# An antibody Fv against an archaeal DUF7124 domain-containing protein

The surface covered by this antibody Fv was a largely helical patch on a DUF7124 domain-containing protein from Archaea. It mixed tryptophan, leucine and methionine side chains with aspartates and arginines.

Target sequence: MSASDDETGRVTLAFSLAAVERLENPTAAFEDAQTWSRAVGLIDDDTDRIERLVEQHDLRQDFDLQGRDRWLTLDEVRETTSTPRHVYVGASDDDMRVSTMFDWEYVRVTEAAEKADWAVAEPSESGVLARLLSAVRSLFR

Starting Fv sequence: VH: QVQLVQSGAEVKKPGASVKVSCKAFGYTFDDYLMHWVRQAPGQGLEWVGWIFPASGRKRYAQKFQGRVTMTRDTSISTAYMELSRLRSDDTAVYYCARESLDDSKRAFEYWGQGTMVTVSS VL: DIQMTQSPSSVSASVGDRVTIACQASQSVFSFLNWYQQRPGKAPQLLIYKASNLQSGVPSRFSGSGSGTDFTLTINSLQPEDFATYYCQQISTAPYTFGGGTKLEIK

All structures and binding effects described here were computed rather than measured. Residues are numbered sequentially along each chain, without an antibody numbering scheme. Each trial was compared with the parent sequence, meaning the best design up to that point.

## 1. Heavy-chain Arg57Leu

Following heavy-chain Arg57Leu, the complex was predicted to be far less stable. The arginine, in CDR-H2, had formed salt bridges with target Asp75 and Asp103, although it also lay near the like charge of target Arg78. The variant could not be placed reliably on the target. Leucine is uncharged, so losing the salt bridges probably outweighed any relief from repulsion.

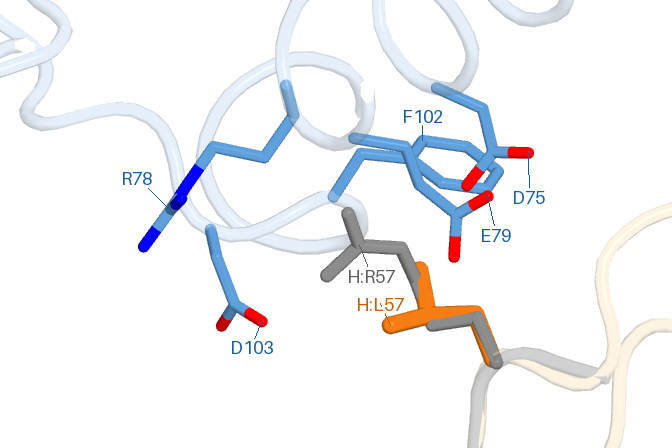
Heavy-chain Arg57Leu is overlaid on the parent pose, with the old side chain gray, the new one orange, and target residues including Asp75, Arg78 and Asp103 blue. Dashes in these pictures mark polar contacts in a single prediction; the text goes by what most predictions agree on, which may be fewer bonds.

## 2. Light-chain Phe32Arg

For this binder, light-chain Phe32Arg greatly hindered predicted binding. The CDR-L1 phenylalanine had rested against target Asp93, Asp94 and Arg97, and no dependable pose emerged without it. Nearby aspartates can make arginine look attractive, but the change removed a flat packing surface and may have put a positive charge against target Arg97.

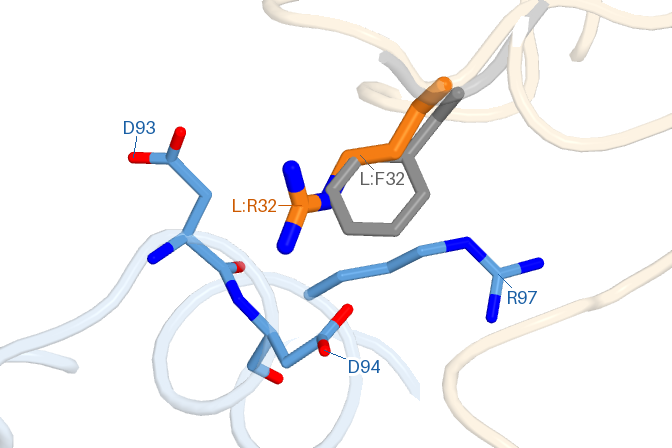
Light-chain Phe32Arg is overlaid on the parent pose beside target Asp93, Asp94 and Arg97.

## 3. Heavy-chain Ser55His

Summed up in a word, the prediction for heavy-chain Ser55His was worse. This CDR-H2 serine had made a hydrogen bond to target Asp75. The variant's placement was uncertain, but a bulky histidine ring plausibly could not reproduce the geometry of a small hydroxyl group.

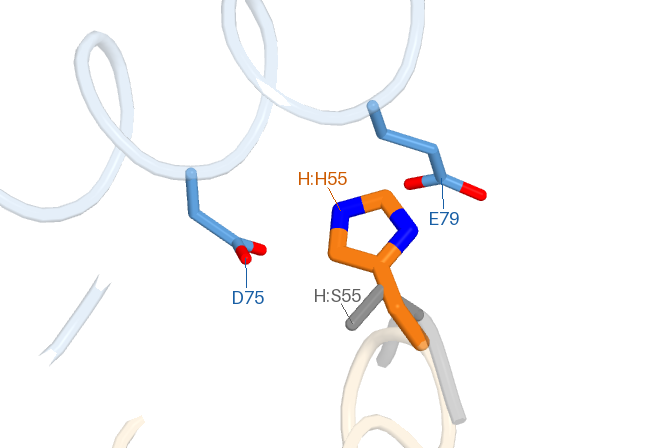
Heavy-chain Ser55His is shown with target Asp75 and Glu79.

## 4. Heavy-chain Trp50Asp and light-chain Tyr96Glu

With heavy-chain Trp50Asp and light-chain Tyr96Glu, the modelled complex was much less stable. Both aromatic residues, in CDR-H2 and CDR-L3 respectively, had lain against target Met101, and the variant gave no trustworthy pose. Carboxylates favor water and are poor partners for methionine, which likely explains the loss, though the share due to each change was unknown.

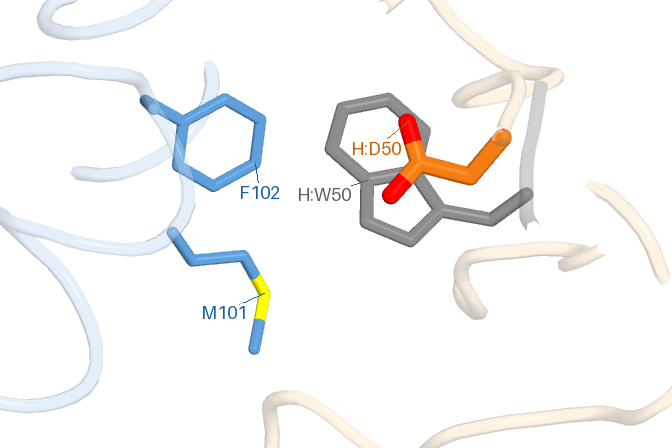
Heavy-chain Trp50Asp is shown with target Met101 and Phe102.

## 5. Light-chain Phe30Asn

Light-chain Phe30Asn was predicted to hinder binding severely. This CDR-L1 ring had covered target Asp93 and Met96. The new contacts could not be established, but a smaller, polar asparagine would be expected to offer the methionine much less nonpolar surface.

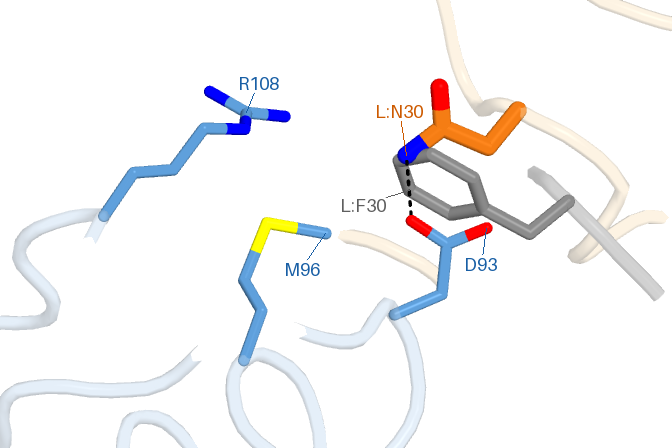
Light-chain Phe30Asn appears with target Asp93, Met96 and Arg108.

## 6. Light-chain Ser92Asp

The computed verdict on light-chain Ser92Asp was far worse. The CDR-L3 serine had only grazed target Arg97, and the variant had no reliable pose, so the contacts did not explain a loss this large. An opposite charge nearby was no guarantee of a useful salt bridge.

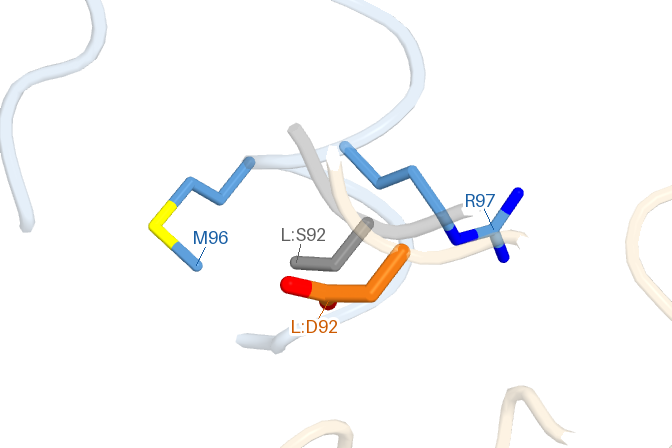
Light-chain Ser92Asp appears with target Met96 and Arg97.

## 7. Heavy-chain Asp30Thr

Following heavy-chain Asp30Thr, the complex was predicted to be more stable. The CDR-H1 aspartate had made no consistent contact, and threonine merely brushed target Leu72, so direct contacts explained little. Removing a negative charge near an acidic surface may have helped. The change entered the parent sequence.

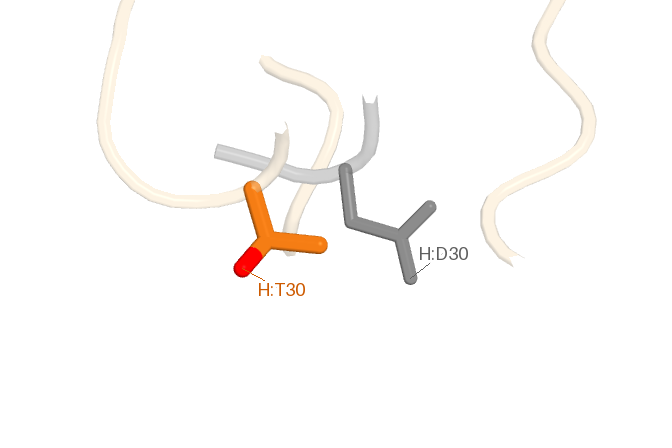
Heavy-chain Asp30Thr is shown with no target residue close enough to be drawn.

## 8. Heavy-chain Leu101Phe

For this Fv, heavy-chain Leu101Phe hindered predicted binding. The CDR-H3 leucine had leaned on target Trp71. Phenylalanine kept that contact and reached target Asp69, while heavy-chain Ser55 gained contact with target Glu79. The added contact did not pay off, perhaps because the ring screened the aspartate from water without offering it a polar partner. Leucine stayed.

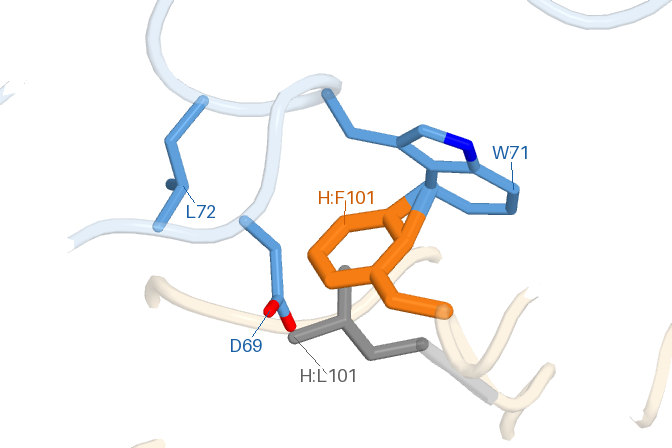
Heavy-chain Leu101Phe is shown with target Asp69, Trp71 and Leu72.

## 9. Heavy-chain Arg106Pro and Glu109Asp

In short, the prediction for heavy-chain Arg106Pro with Glu109Asp was far better. The CDR-H3 arginine had pressed against target Arg97, with its charge close to both that residue and target Arg70. Proline touched target Arg97 only lightly, and neither acid at heavy-chain position 109 made a lasting contact. Elsewhere, heavy-chain Leu101 gained contact with target Leu72, and heavy-chain Phe52 lost contact with target Trp71.

Relief of repulsion between positive charges was the likeliest explanation, but neither change was tested alone. Both were carried forward.

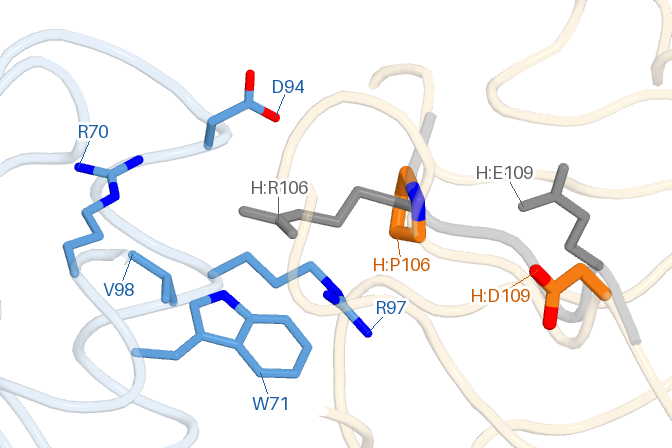
Heavy-chain Arg106Pro and Glu109Asp are shown with target residues including Arg70, Trp71 and Arg97.

## 10. Heavy-chain Arg57Pro

After heavy-chain Arg57Pro, the modelled complex was less stable. In the parent sequence, this arginine paired with target Asp75, Glu79 and Asp103 and lay along target Arg78 and Phe102. Proline simply rested against target Asp75. Heavy-chain Trp50 gained contact with target Phe102, but heavy-chain Phe52 lost target Asp75 and Phe102, and heavy-chain Leu101 lost target Leu72. As with leucine here, the missing positive charge probably mattered, and arginine was retained.

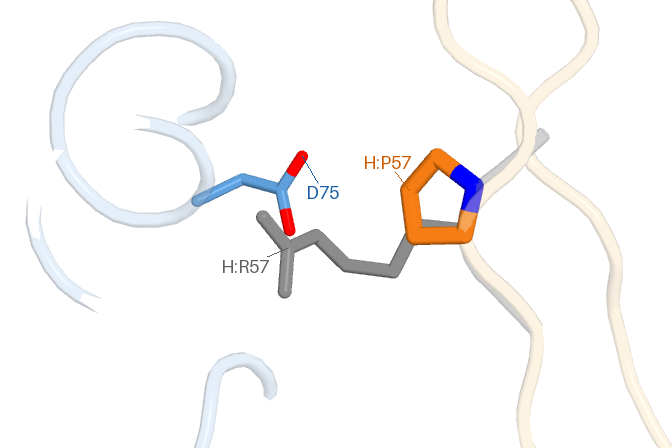
Heavy-chain Arg57Pro is shown beside target Asp75, with the parent binder overlaid on the new pose.

## 11. Light-chain Phe30Arg and Tyr96Asp

Together, light-chain Phe30Arg and Tyr96Asp strongly hindered predicted binding. The phenylalanine had sat against target Asp93 and Met96, whereas the tyrosine by then only skimmed target Arg97 and Met101. The variant could not be positioned with confidence. Replacing rings with charges beside methionines was a plausible cause, consistent with earlier trials at both positions, although the two effects could not be separated.

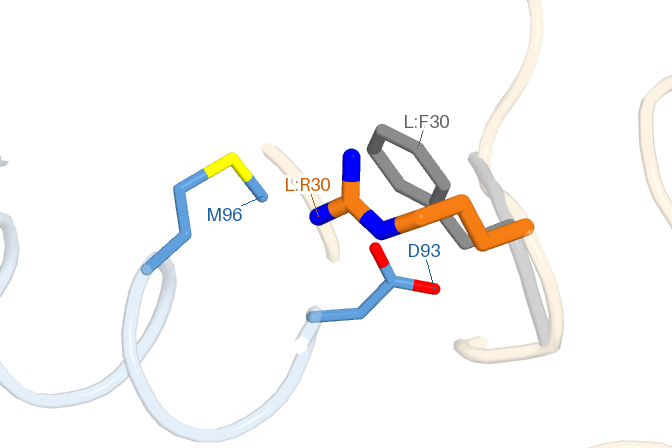
Light-chain Phe30Arg is overlaid on the parent pose beside target Asp93 and Met96.

## 12. Heavy-chain Leu101Lys

In a word, the computed outcome of heavy-chain Leu101Lys was better. Leucine had been in contact with target Asp69, Trp71 and Leu72. Lysine gave up target Leu72, stayed against Trp71 and formed a salt bridge with Asp69, while heavy-chain Phe52 regained target Trp71.

Lysine is a hydrocarbon chain with a charged tip, so it could probably satisfy both the tryptophan and the aspartate, which neither leucine nor phenylalanine could do. It joined the parent sequence.

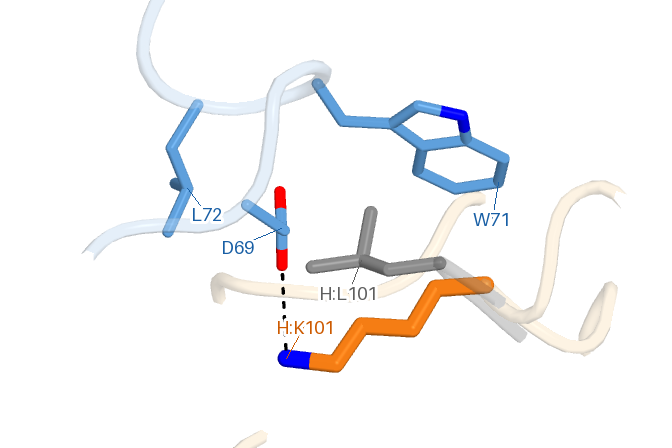
Heavy-chain Leu101Lys appears with target Asp69, Trp71 and Leu72.

## 13. Light-chain Ile91Met

Following light-chain Ile91Met, the complex was predicted to be about equally stable. This CDR-L3 position kept its backbone hydrogen bond to target Arg97 but lost its packing there, while heavy-chain Lys101 added packing against target Asp69. A backbone bond can survive a side-chain swap, which may explain the tolerance. The parent sequence kept isoleucine.

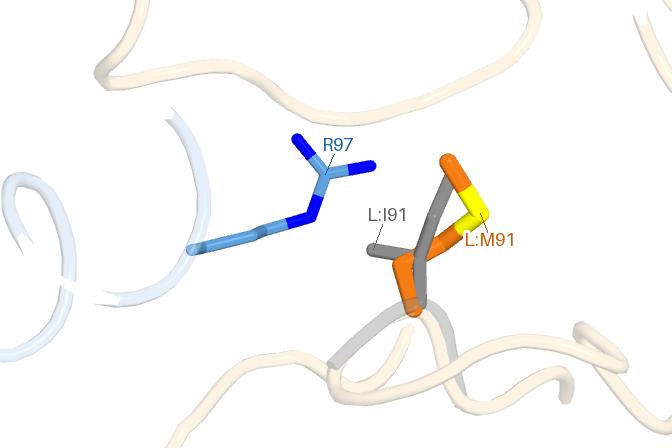
Light-chain Ile91Met is shown with target Arg97.

## 14. Heavy-chain Phe52Glu and Glu99Gly

For this binder, heavy-chain Phe52Glu with Glu99Gly greatly hindered modelled binding. The CDR-H2 phenylalanine had nestled among target Trp71, Leu72, Asp75 and Phe102, whereas glutamate put a like charge beside Asp75. In CDR-H3, glycine gave up a salt bridge to target Arg97 and packing against target Trp71.

The neighbors shifted too. Heavy-chain Leu33 lost target Trp71, and heavy-chain Arg57 lost its hold on target Phe102 and the Asp75 backbone. Heavy-chain Arg59 gained a hydrogen bond to the target Thr100 backbone, while heavy-chain Asp103 came against the like-charged target Asp94. Either change could have been costly, and neither was kept.

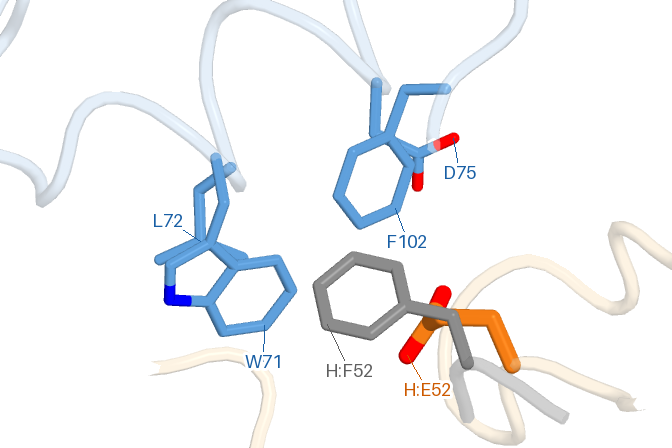
Heavy-chain Phe52Glu is shown with target Trp71, Leu72, Asp75 and Phe102.

## 15. Heavy-chain Leu33Met and Phe52Ala

The one-word prediction for heavy-chain Leu33Met with Phe52Ala was neutral. Alanine kept only faint contact with target Trp71, Asp75 and Phe102. Methionine, in CDR-H1, preserved leucine's contacts with target Trp71 and Met101 and also reached Phe102. In heavy-chain CDR-H3, Glu99 lost packing and Asp103 lost a hydrogen bond, both with target Trp71. The same loop's Lys101 and Asp103 gained packing against target Asp69 and Arg70 respectively, and its Asp102 neared the like-charged target Asp45.

Methionine may have compensated for the missing ring, or the ring may have been dispensable. The parent sequence was unchanged.

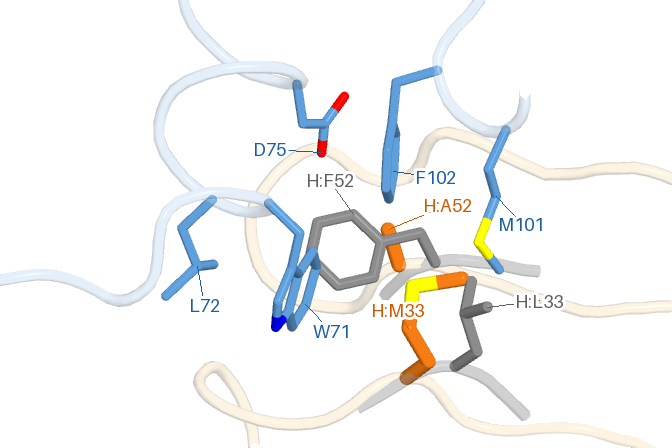
Heavy-chain Phe52Ala and Leu33Met appear with target Trp71, Leu72, Asp75, Met101 and Phe102.

## 16. Heavy-chain Leu33Arg and light-chain Phe32Lys

With heavy-chain Leu33Arg and light-chain Phe32Lys, the computed complex was far less stable. The leucine had contacted target Trp71 and Met101, and the phenylalanine target Asp93, Asp94 and Arg97. No credible pose was found for the variant. Burying charges at packing sites was the probable cost, echoing light-chain Phe32Arg, though neither change was isolated.

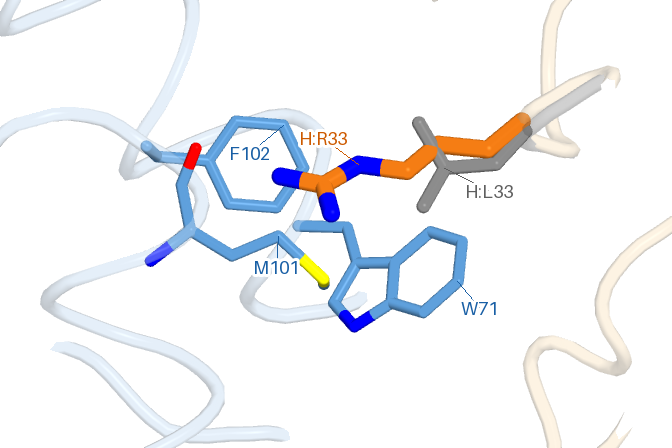
Heavy-chain Leu33Arg is overlaid on the parent pose beside target Trp71, Met101 and Phe102.

## 17. Heavy-chain Ser100Asn

Heavy-chain Ser100Asn was predicted to be roughly neutral for binding. Serine and asparagine alike only brushed target Trp71, suggesting that this CDR-H3 position accepted either small polar side chain. Serine remained.

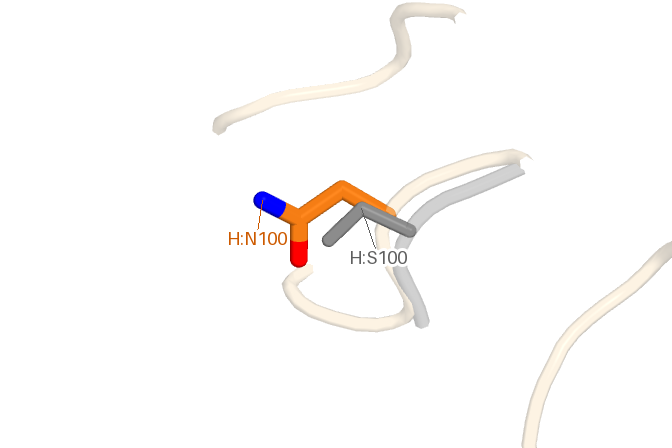
Heavy-chain Ser100Asn is shown with no target residue near enough to be drawn.

## The final design and what the target wants

The best design came from trial 12 and carried heavy-chain Asp30Thr, Leu101Lys, Arg106Pro and Glu109Asp. It was predicted to bind far better than the start, and its interface was modelled with confidence.

Final Fv sequence: VH: QVQLVQSGAEVKKPGASVKVSCKAFGYTFTDYLMHWVRQAPGQGLEWVGWIFPASGRKRYAQKFQGRVTMTRDTSISTAYMELSRLRSDDTAVYYCARESKDDSKPAFDYWGQGTMVTVSS VL: DIQMTQSPSSVSASVGDRVTIACQASQSVFSFLNWYQQRPGKAPQLLIYKASNLQSGVPSRFSGSGSGTDFTLTINSLQPEDFATYYCQQISTAPYTFGGGTKLEIK

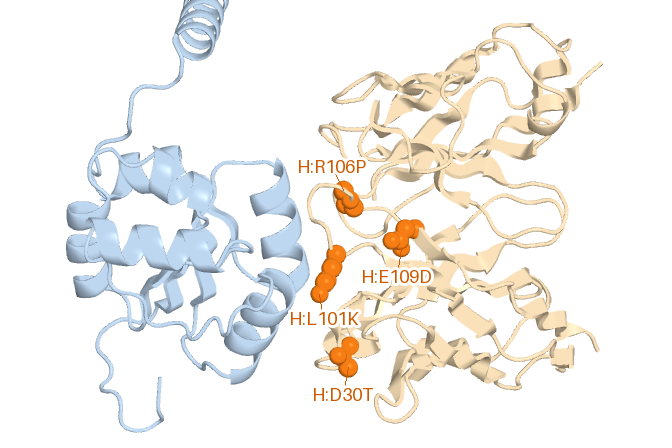
The whole final complex is shown with the target pale blue, the binder pale orange, and side chains that differ from the start as orange spheres.

The predictions favored charges matched to their local partners, notably heavy-chain Arg57 against target Asp75, Glu79 and Asp103, and heavy-chain Lys101 against target Asp69. Other salt bridges, not tested individually, joined heavy-chain Arg59, Glu99 and Asp103 to target Asp103, Arg97 and Arg70 respectively, and light-chain Lys50 to target Asp94.

They also favored aromatic rings at light-chain positions 30 and 32, over the target helix bearing Asp93, Met96 and Arg97. Nonpolar side chains at heavy-chain positions 33, 50 and 52 appeared to suit the patch around target Trp71, Met101 and Phe102, with some latitude in size. Heavy-chain position 55 did better with a small hydrogen-bonding serine, and heavy-chain position 30 with a neutral threonine.

The predictions argued against charges at the nonpolar and aromatic packing sites, against aspartate at light-chain position 92, and probably against a positive charge at heavy-chain position 106, beside target Arg70 and Arg97.